# Side-chain choices for a nanobody against a DUF6916 protein

This site on a DUF6916 domain-containing protein from Phyllobacteriaceae mixes hydrophobic side chains, charged groups and exposed backbone, mostly on β-strands. A binder has to cover the nonpolar surface while finding partners for the polar groups it shields from water. All structures and outcomes described here are computed predictions that have not been checked by experiment.

Target: MVSAADFERAAGSVFTVSAGGRRFSLELTQVRRIEASPRDGGGFTLLFKGPGDVRLPQAIYHFTGDTIADDIFIVPVSVDASGYHYEAVFN

Starting nanobody: EVQLVESGGGLVQPGRSLTLSCAASGSSISNALMGWYRQAPGKQRELVAAIYRSQRYYADSVKGRFTISRDNAKNSIYLQMNSLRPEDTALYYCARSEPFDVDKLYWGQGTQVTVSS

Structure prediction before any mutation:
């Protein structure tokens, strides 16, 4: 089971993100702990950034980083000059 | 085959609460990505809330007011809607996504929620 601490150690790193044979690179830009979460060990939010020329639909993707491999549900939440931004909430 | 049946919609006054239910059949929902979407007149259908294992998602417009939950024994998901506002008026749909198949969604027929004085 992955934890906020696992992702905090990986902040700033790039994950290979895949589904259905398609692959993308997303950077983990923020880990934010959630106060008053019912999740064992505390809840947290992950923010990822990807290229601005492709929008990943909300779905479950395989995430593979240097130290973490997990299946994560992400939702596109914004776009700006730096790219598309995605959120995953573990709560 | 997967079937989703929503219920619990209705006409309510602002500030009141409703609970929506979605009963699934044809497949277990325990490892599925399940969600509630809504579509107001003249607007695009939007994701309101979703649940996948220990992950939950809420749109900013409903965060703190709506709660998604899952009952695996009843193969159902629920949306508790508190502090309802007129802008929550919409047709609410239950949806199921297959893991890792971003193009395959199963939809219910929808249940109408109307928030009006």
């Amino acid at each position: 089971m992955v934890s906020a601490a696992d992702f905090e150690r990986a902040a700033g790193s790039v994950f290979t993100v895949s589904a259905g044979g398609r692959r993308f690179s997303l950077e983990l830009t923020q880990v934010r702990r959630i106060e008053a979460s019912p999740r064992d060990g505390g809840g947290f939010t992950l923010l990822f950034k990807g290229p601005g020329d492709v929008r990943l639909p909300q779905a479950i993707y395989h995430f593979t980083g240097d130290t973490i491999a997990d299946d994560i549900f992400i939702v596109p939440v914004s776009v700006d000059a730096s790219g598309y931004h995605y959120e995953a909430v573990f709560n | 085959e997967v079937q989703l049946v929503e219920s619990g919609g209705g006409l309510v006054q602002p500030g009141r609460s409703l609970t929506l239910s979605c009963a699934a059949s044809g497949s277990s929902i325990s490892n599925a990505l399940m969600g509630w979407y809504r579509q107001a007149p003249g607007k695009q259908r939007e994701l309101v809330a979703a649940i996948y294992r220990s992950q939950r998602y809420y749109a900013d417009s409903v965060k703190g007011r709506f709660t998604i939950s899952r009952d695996n024994a009843k193969n159902s998901i629920y949306l508790q809607m508190n502090s309802l506002r007129p802008e929550d008026t919409a047709l609410y749909y239950c949806a199921r996504s297959e893991p890792f198949d971003v193009d395959k969604l199963y939809w219910g027929q929808g249940t109408q929620v109307t928030v009006s004085s």

Numbering is sequential along each chain and follows no antibody scheme. Each design is made from, and compared with, the best one so far, called the reference.

## The hydrophobic face and its borders

The first design is L33F + Y57N. In the starting binder, L33 of CDR1 rests on target I60 and F73, and Y57 of CDR2 on target V75. The pair likely makes the nanobody a looser binder and is dropped. No reliable bound structure emerges, so crowding at 33 and lost aromatic packing at 57 both remain possible causes.

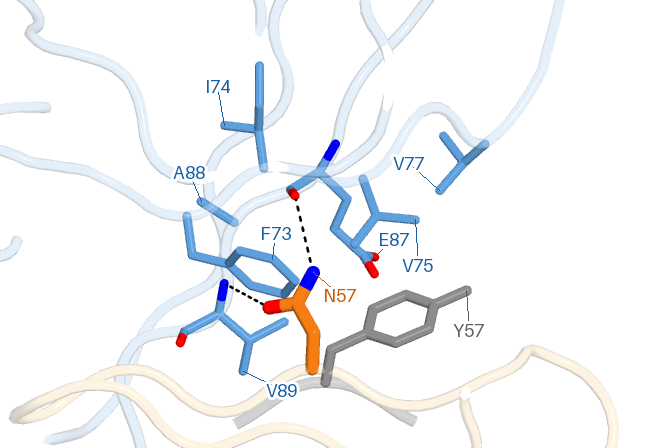
Y57N near target V75, V77 and E87, with the old side chain gray, the new one orange and target residues blue. The close-ups each come from a single predicted structure, whose polar contacts are dashed; the text counts only contacts that most of the models share.

V102I enlarges a CDR3 valine that touches target P57, A59 and Y61. The predicted interaction is undisturbed, and the reference keeps valine. Isoleucine meets the same residues, suggesting that its extra carbon fits but adds little.

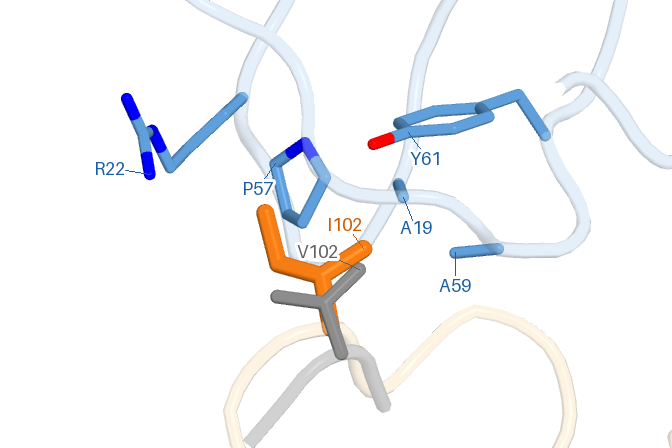
V102I beside target P57, A59 and Y61.

Q55R replaces a CDR2 glutamine that lies against target I72, F73, V89 and F90 and hydrogen-bonds to the F73 backbone. With this mutation, the binder is expected to underperform the reference, so glutamine stays. The resulting pose is uncertain, but a longer, charged arginine may be unable to reproduce that bond in such nonpolar surroundings.

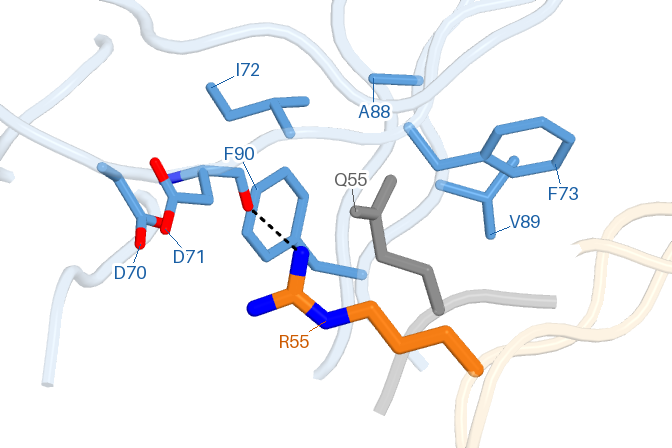
Q55R among target I72, F73, V89 and F90.

L33R puts a charge where leucine covers target I60 and F73. It likely loosens binding and is discarded. The complex cannot be modelled with confidence, though burying a long cation against hydrophobic residues would plausibly be costly.

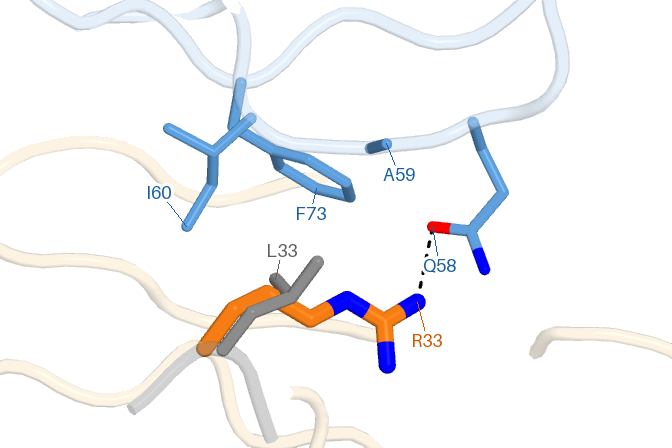
L33R facing target I60 and F73.

L33A trims the same leucine, over target I60 and F73, to a methyl group. The modelled interaction is reinforced, and this design becomes the reference. Alanine still reaches both residues, which suggests that space is tight and a smaller side chain lets the surfaces settle together.

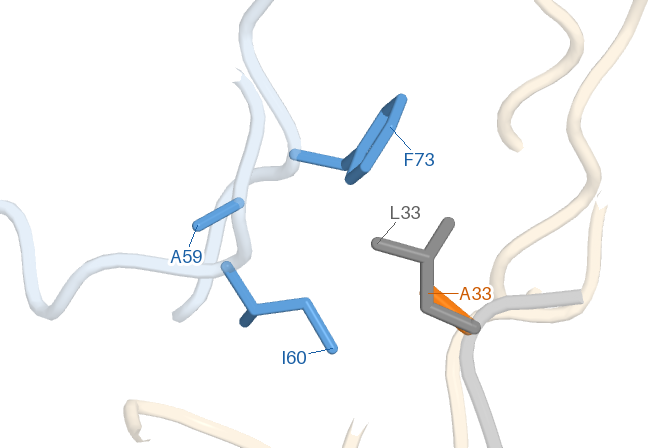
L33A beside target A59, I60 and F73.

A32M + A33W enlarges neighbouring CDR1 alanines, of which A32 only grazes target I60 while A33 sits on I60 and F73. Carrying both mutations, the binder is predicted to fall far short of the reference, and neither is kept. No dependable pose results. Tryptophan probably overfills the space at 33, although methionine may share the blame.

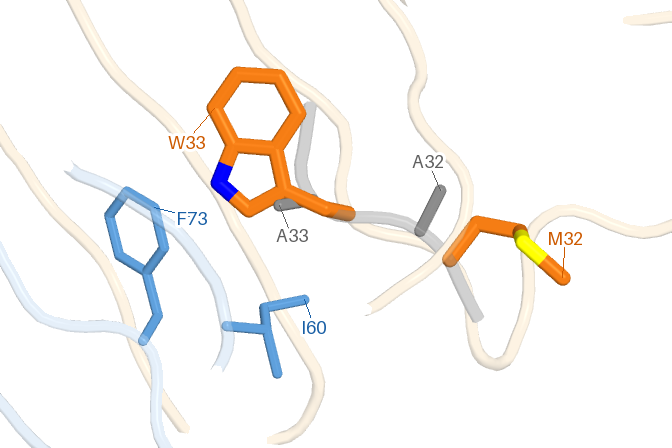
A32M + A33W opposite target I60 and F73.

## CDR2 and CDR3 along the target strands

Y57W widens the aromatic side chain lying on target V75. It likely makes the nanobody a far tighter binder and enters the reference. Tryptophan keeps the V75 contact, packs against target E87 and hydrogen-bonds to it, while binder Q55 loses touch with target I72. The indole seems suited to this boundary, offering a broad face to valine and an NH to glutamate.

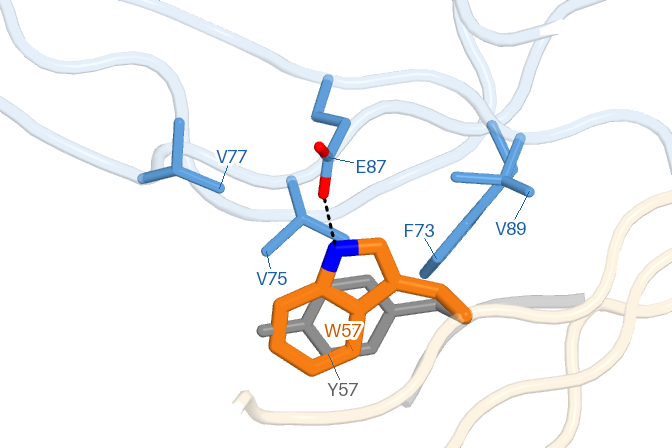
Y57W near target V75, V77 and E87.

R56Y + P99E changes a CDR2 arginine whose backbone pairs with that of target V89, and a CDR3 proline resting on target I60. The computed interaction is severely undermined, and the reference stands. Y56 retains the backbone bond and E99 still touches I60, but its carboxylate lies near target D71. Binder W57 also stops packing on E87, and binder F100 loses a backbone bond to I60. Charge repulsion is a plausible cause, though the mutations are not separated.

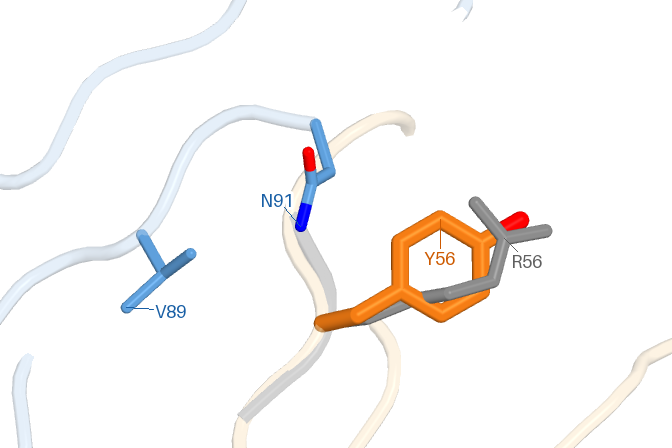
R56Y alongside target V89 and N91.

Y52W + V102P alters a CDR2 tyrosine on target I60 and F73, and the valine on target P57, A59 and Y61. With this pair, the binder is expected to outbind the reference, and both mutations carry forward. W52 adds target D71 and I72 to its contacts, while P102 trades A59 for target A19. Wider aromatic coverage or a stiffer CDR3 could account for the gain.

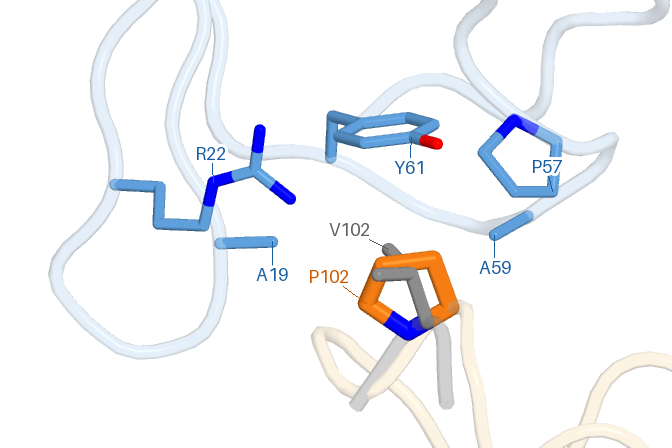
V102P among target A19, P57, A59 and Y61.

S54N + F100S involves both loops. Binder S54 hydrogen-bonds to target R39 and pairs backbones with N91. Binder F100 now lies among target A19, I60, Y61, H62 and D71, with backbone bonds to G20 and I60. The combination likely gives a looser binder and is set aside. N54 keeps only the N91 bond, S100 merely brushes G20, and binder P102 leaves target P57. Loss of the phenyl ring's packing is the more probable cause.

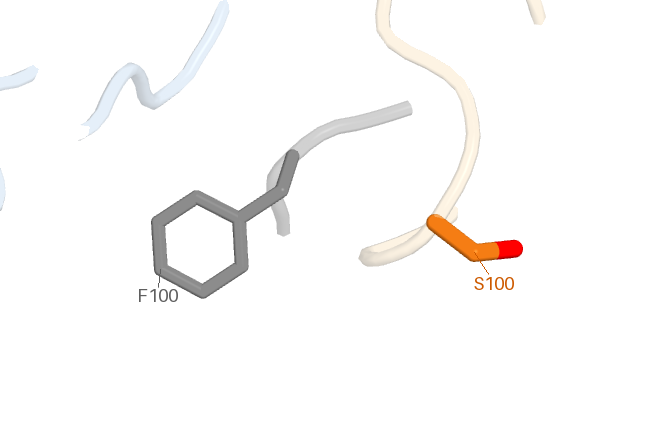
F100S, with the old binder superimposed on the new pose.

S54N alone replaces the serine bonded to target R39 and N91. The predicted interaction is essentially unchanged, so serine remains. Asparagine gives up R39 but keeps the N91 bond and touches target F90, and binder R56 gains a hydrogen bond to the N91 backbone. These exchanges appear to balance, which points to F100S as the source of the preceding loss.

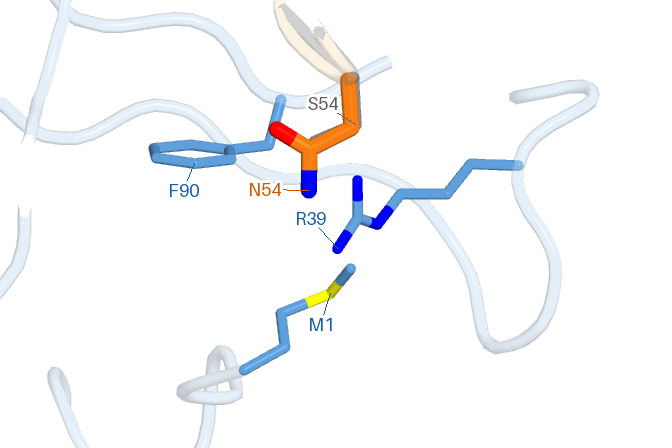
S54N near target M1, R39 and F90.

W52Y + S54D restores tyrosine where tryptophan spans target I60, D71, I72 and F73, and makes an acid of the serine bonded to R39 and N91. This binder is predicted to track the reference closely and does not replace it. Y52 contacts only I60 and F73, and binder W57 loses a contact the reference makes with target V77. D54 forms a salt bridge with R39, touches F90 and keeps the N91 bond. The charge pair may offset the lost packing, or both mutations may matter little.

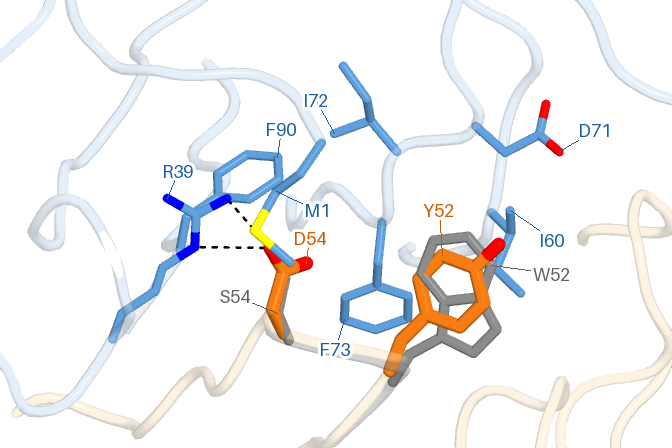
W52Y + S54D with target R39, I60, D71, I72 and F73.

## The CDR3 patch and the rest of the footprint

D103P replaces a CDR3 aspartate in marginal contact with target P57. It likely makes the nanobody a far looser binder and is rejected. Proline has no consistent target partner, and binder W57 loses target V77. These small contact changes do not explain so large a loss; proline may restrict the loop's shape unfavorably.

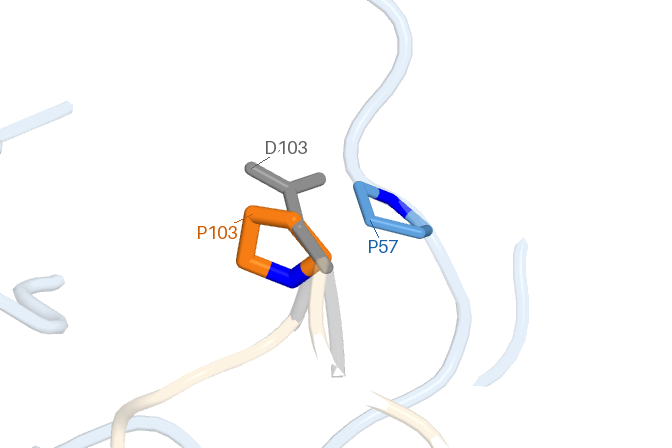
D103P near target P57.

F100S, now alone, removes the ring lodged among target A19, I60, Y61, H62 and D71. The modelled interaction is greatly weakened, and phenylalanine stays. Serine only skims target G20, while binder P99 parts from I60 and binder P102 from P57. The ring therefore appears to anchor the surrounding loop as well as supplying contacts of its own.

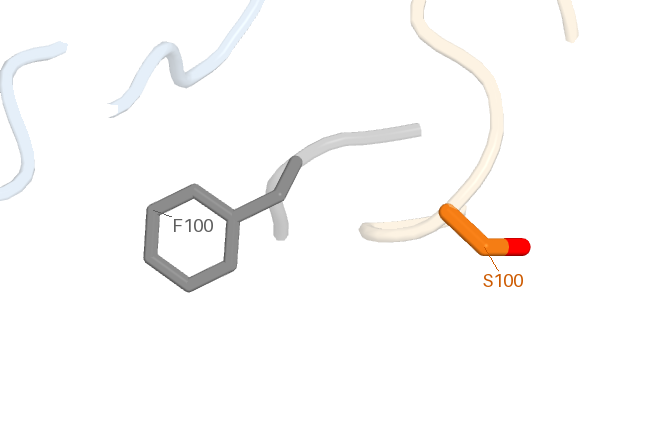
F100S as a single mutation, with the old binder overlaid on the new pose.

S54N + W57H changes the serine bonded to target R39 and N91, and the tryptophan that covers target V75 and V77 and bonds to E87. With both included, the binder is expected to lag far behind the reference, which is retained. N54 again loses R39. H57 touches V75 and E87 and keeps the hydrogen bond, but misses V77. Since S54N alone is neutral, the smaller ring is probably responsible, implying that the bond needs a broad aromatic surface behind it.

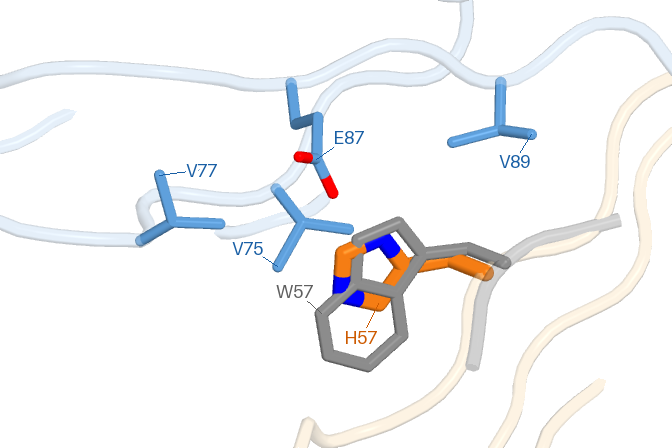
W57H beside target V75, V77 and E87.

P102W introduces a large aromatic where proline meets target A19, P57 and Y61. It likely loosens binding greatly, so proline is kept. Tryptophan retains P57 and Y61 and reaches target F24 and L56, but both it and binder F100 lose A19. Its bulk may unseat CDR3, costing more than the new contacts return.

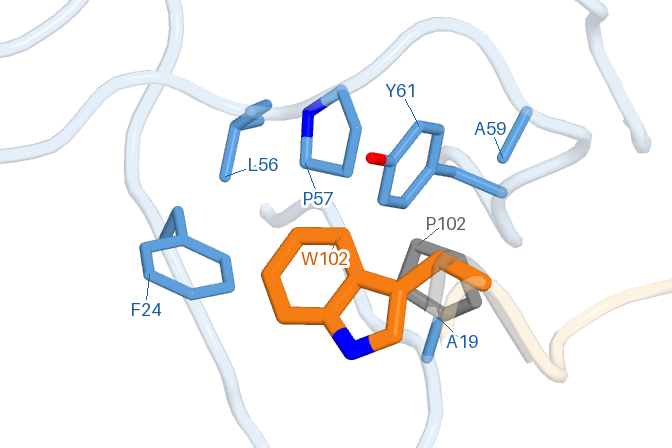
P102W among target A19, F24, L56, P57 and Y61.

A33V adds branching to the alanine on target I60 and F73. The predicted interaction is strongly undermined, and alanine remains. Valine touches the same residues, but binder F100 and P102 both lose target A19, and F100 loses its backbone bond to I60. Extra bulk close to the CDR1 backbone seems to prop CDR3 away from the target.

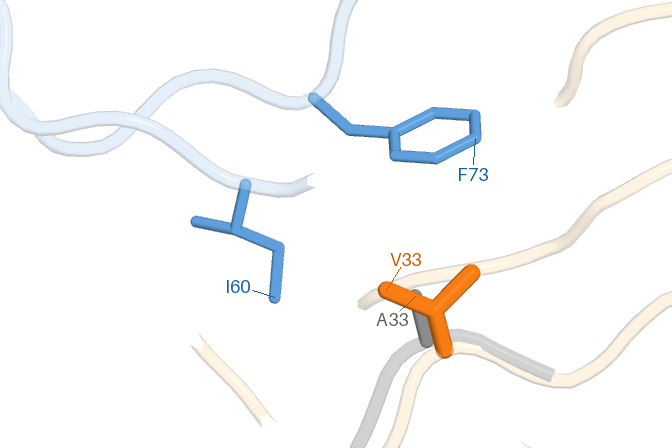
A33V against target I60 and F73.

S54L + F100D replaces the serine bonded to target R39 and N91, and the phenylalanine set among target A19, I60, Y61, H62 and D71. This binder is predicted to underperform the reference and is not adopted. L54 exchanges R39 for target M1, and D100 scarcely reaches A19 and G20. Binder W57 and P102 lose target V77 and P57, respectively. Removing the ring probably dominates, though leucine's share is unknown.

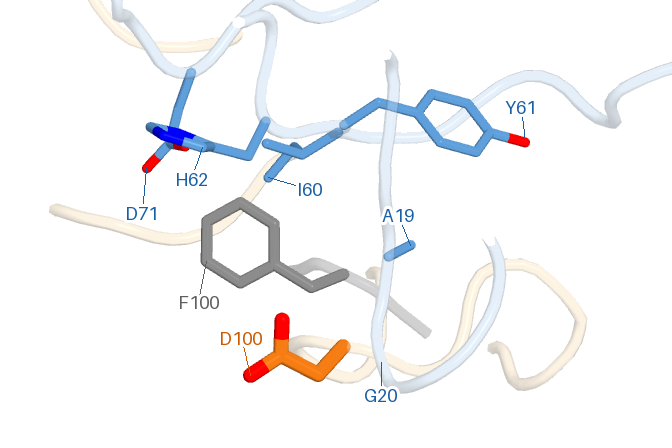
F100D near target A19, G20, I60, Y61, H62 and D71.

S54T adds a methyl group to the serine bonded to target R39 and N91. It likely makes binding neither tighter nor looser, and the reference is unchanged. Threonine preserves both bonds, consistent with a position that has room to spare.

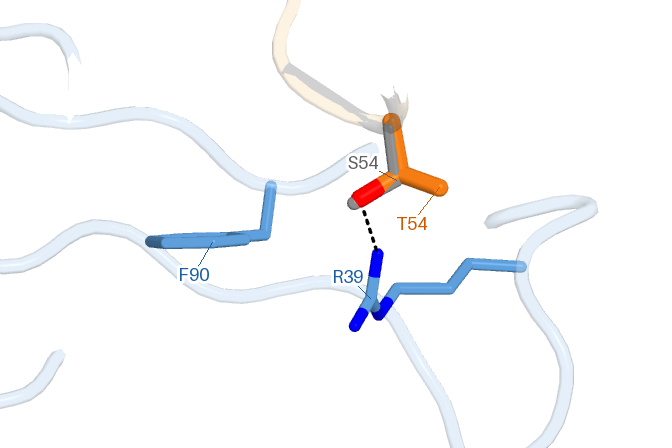
S54T beside target R39 and F90.

## The whole interface

The best design carries L33A + Y52W + Y57W + V102P. Its interface is modelled with confidence, and it is predicted to bind far better than the starting nanobody.

Final nanobody: EVQLVESGGGLVQPGRSLTLSCAASGSSISNAAMGWYRQAPGKQRELVAAIWRSQRWYADSVKGRFTISRDNAKNSIYLQMNSLRPEDTALYYCARSEPFDPDKLYWGQGTQVTVSS

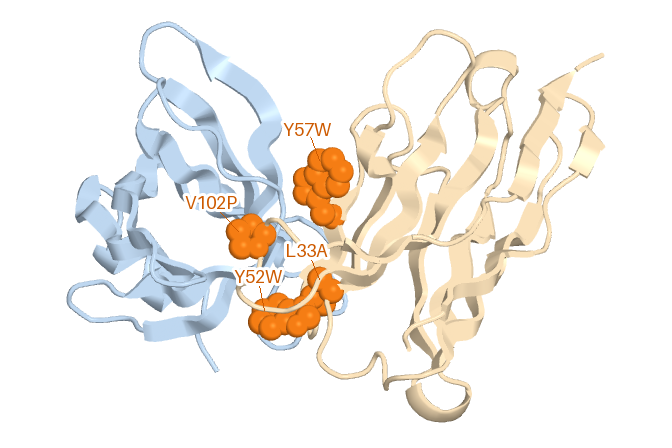
The final complex, with the target pale blue, the binder pale orange and the side chains changed from the start as orange spheres.

The predictions favor aromatic anchors around a small residue. Alanine suits binder position 33, over target I60 and F73. Tryptophan at 57 covers target V75 and V77 while bonding to E87, and phenylalanine at 100 appears to hold CDR3 against the target strand from I60 to H62. Binder W52 and P102 are favored as a pair, with their separate contributions unresolved.

Among the polar contacts, glutamine is preferred to arginine at binder position 55, where it bonds to the target F73 backbone. Binder positions 54 and 56 pair with target N91 and V89 through their backbones, which may explain why 54 accepts serine, threonine or asparagine. Framework Y37, never varied, bonds to target Q58.

The predictions disfavor bulk or positive charge at binder position 33, a smaller ring at 57, small polar residues at 100, tryptophan at 102 and proline at 103. More tentatively, they argue against an acid at 99, close to target D71.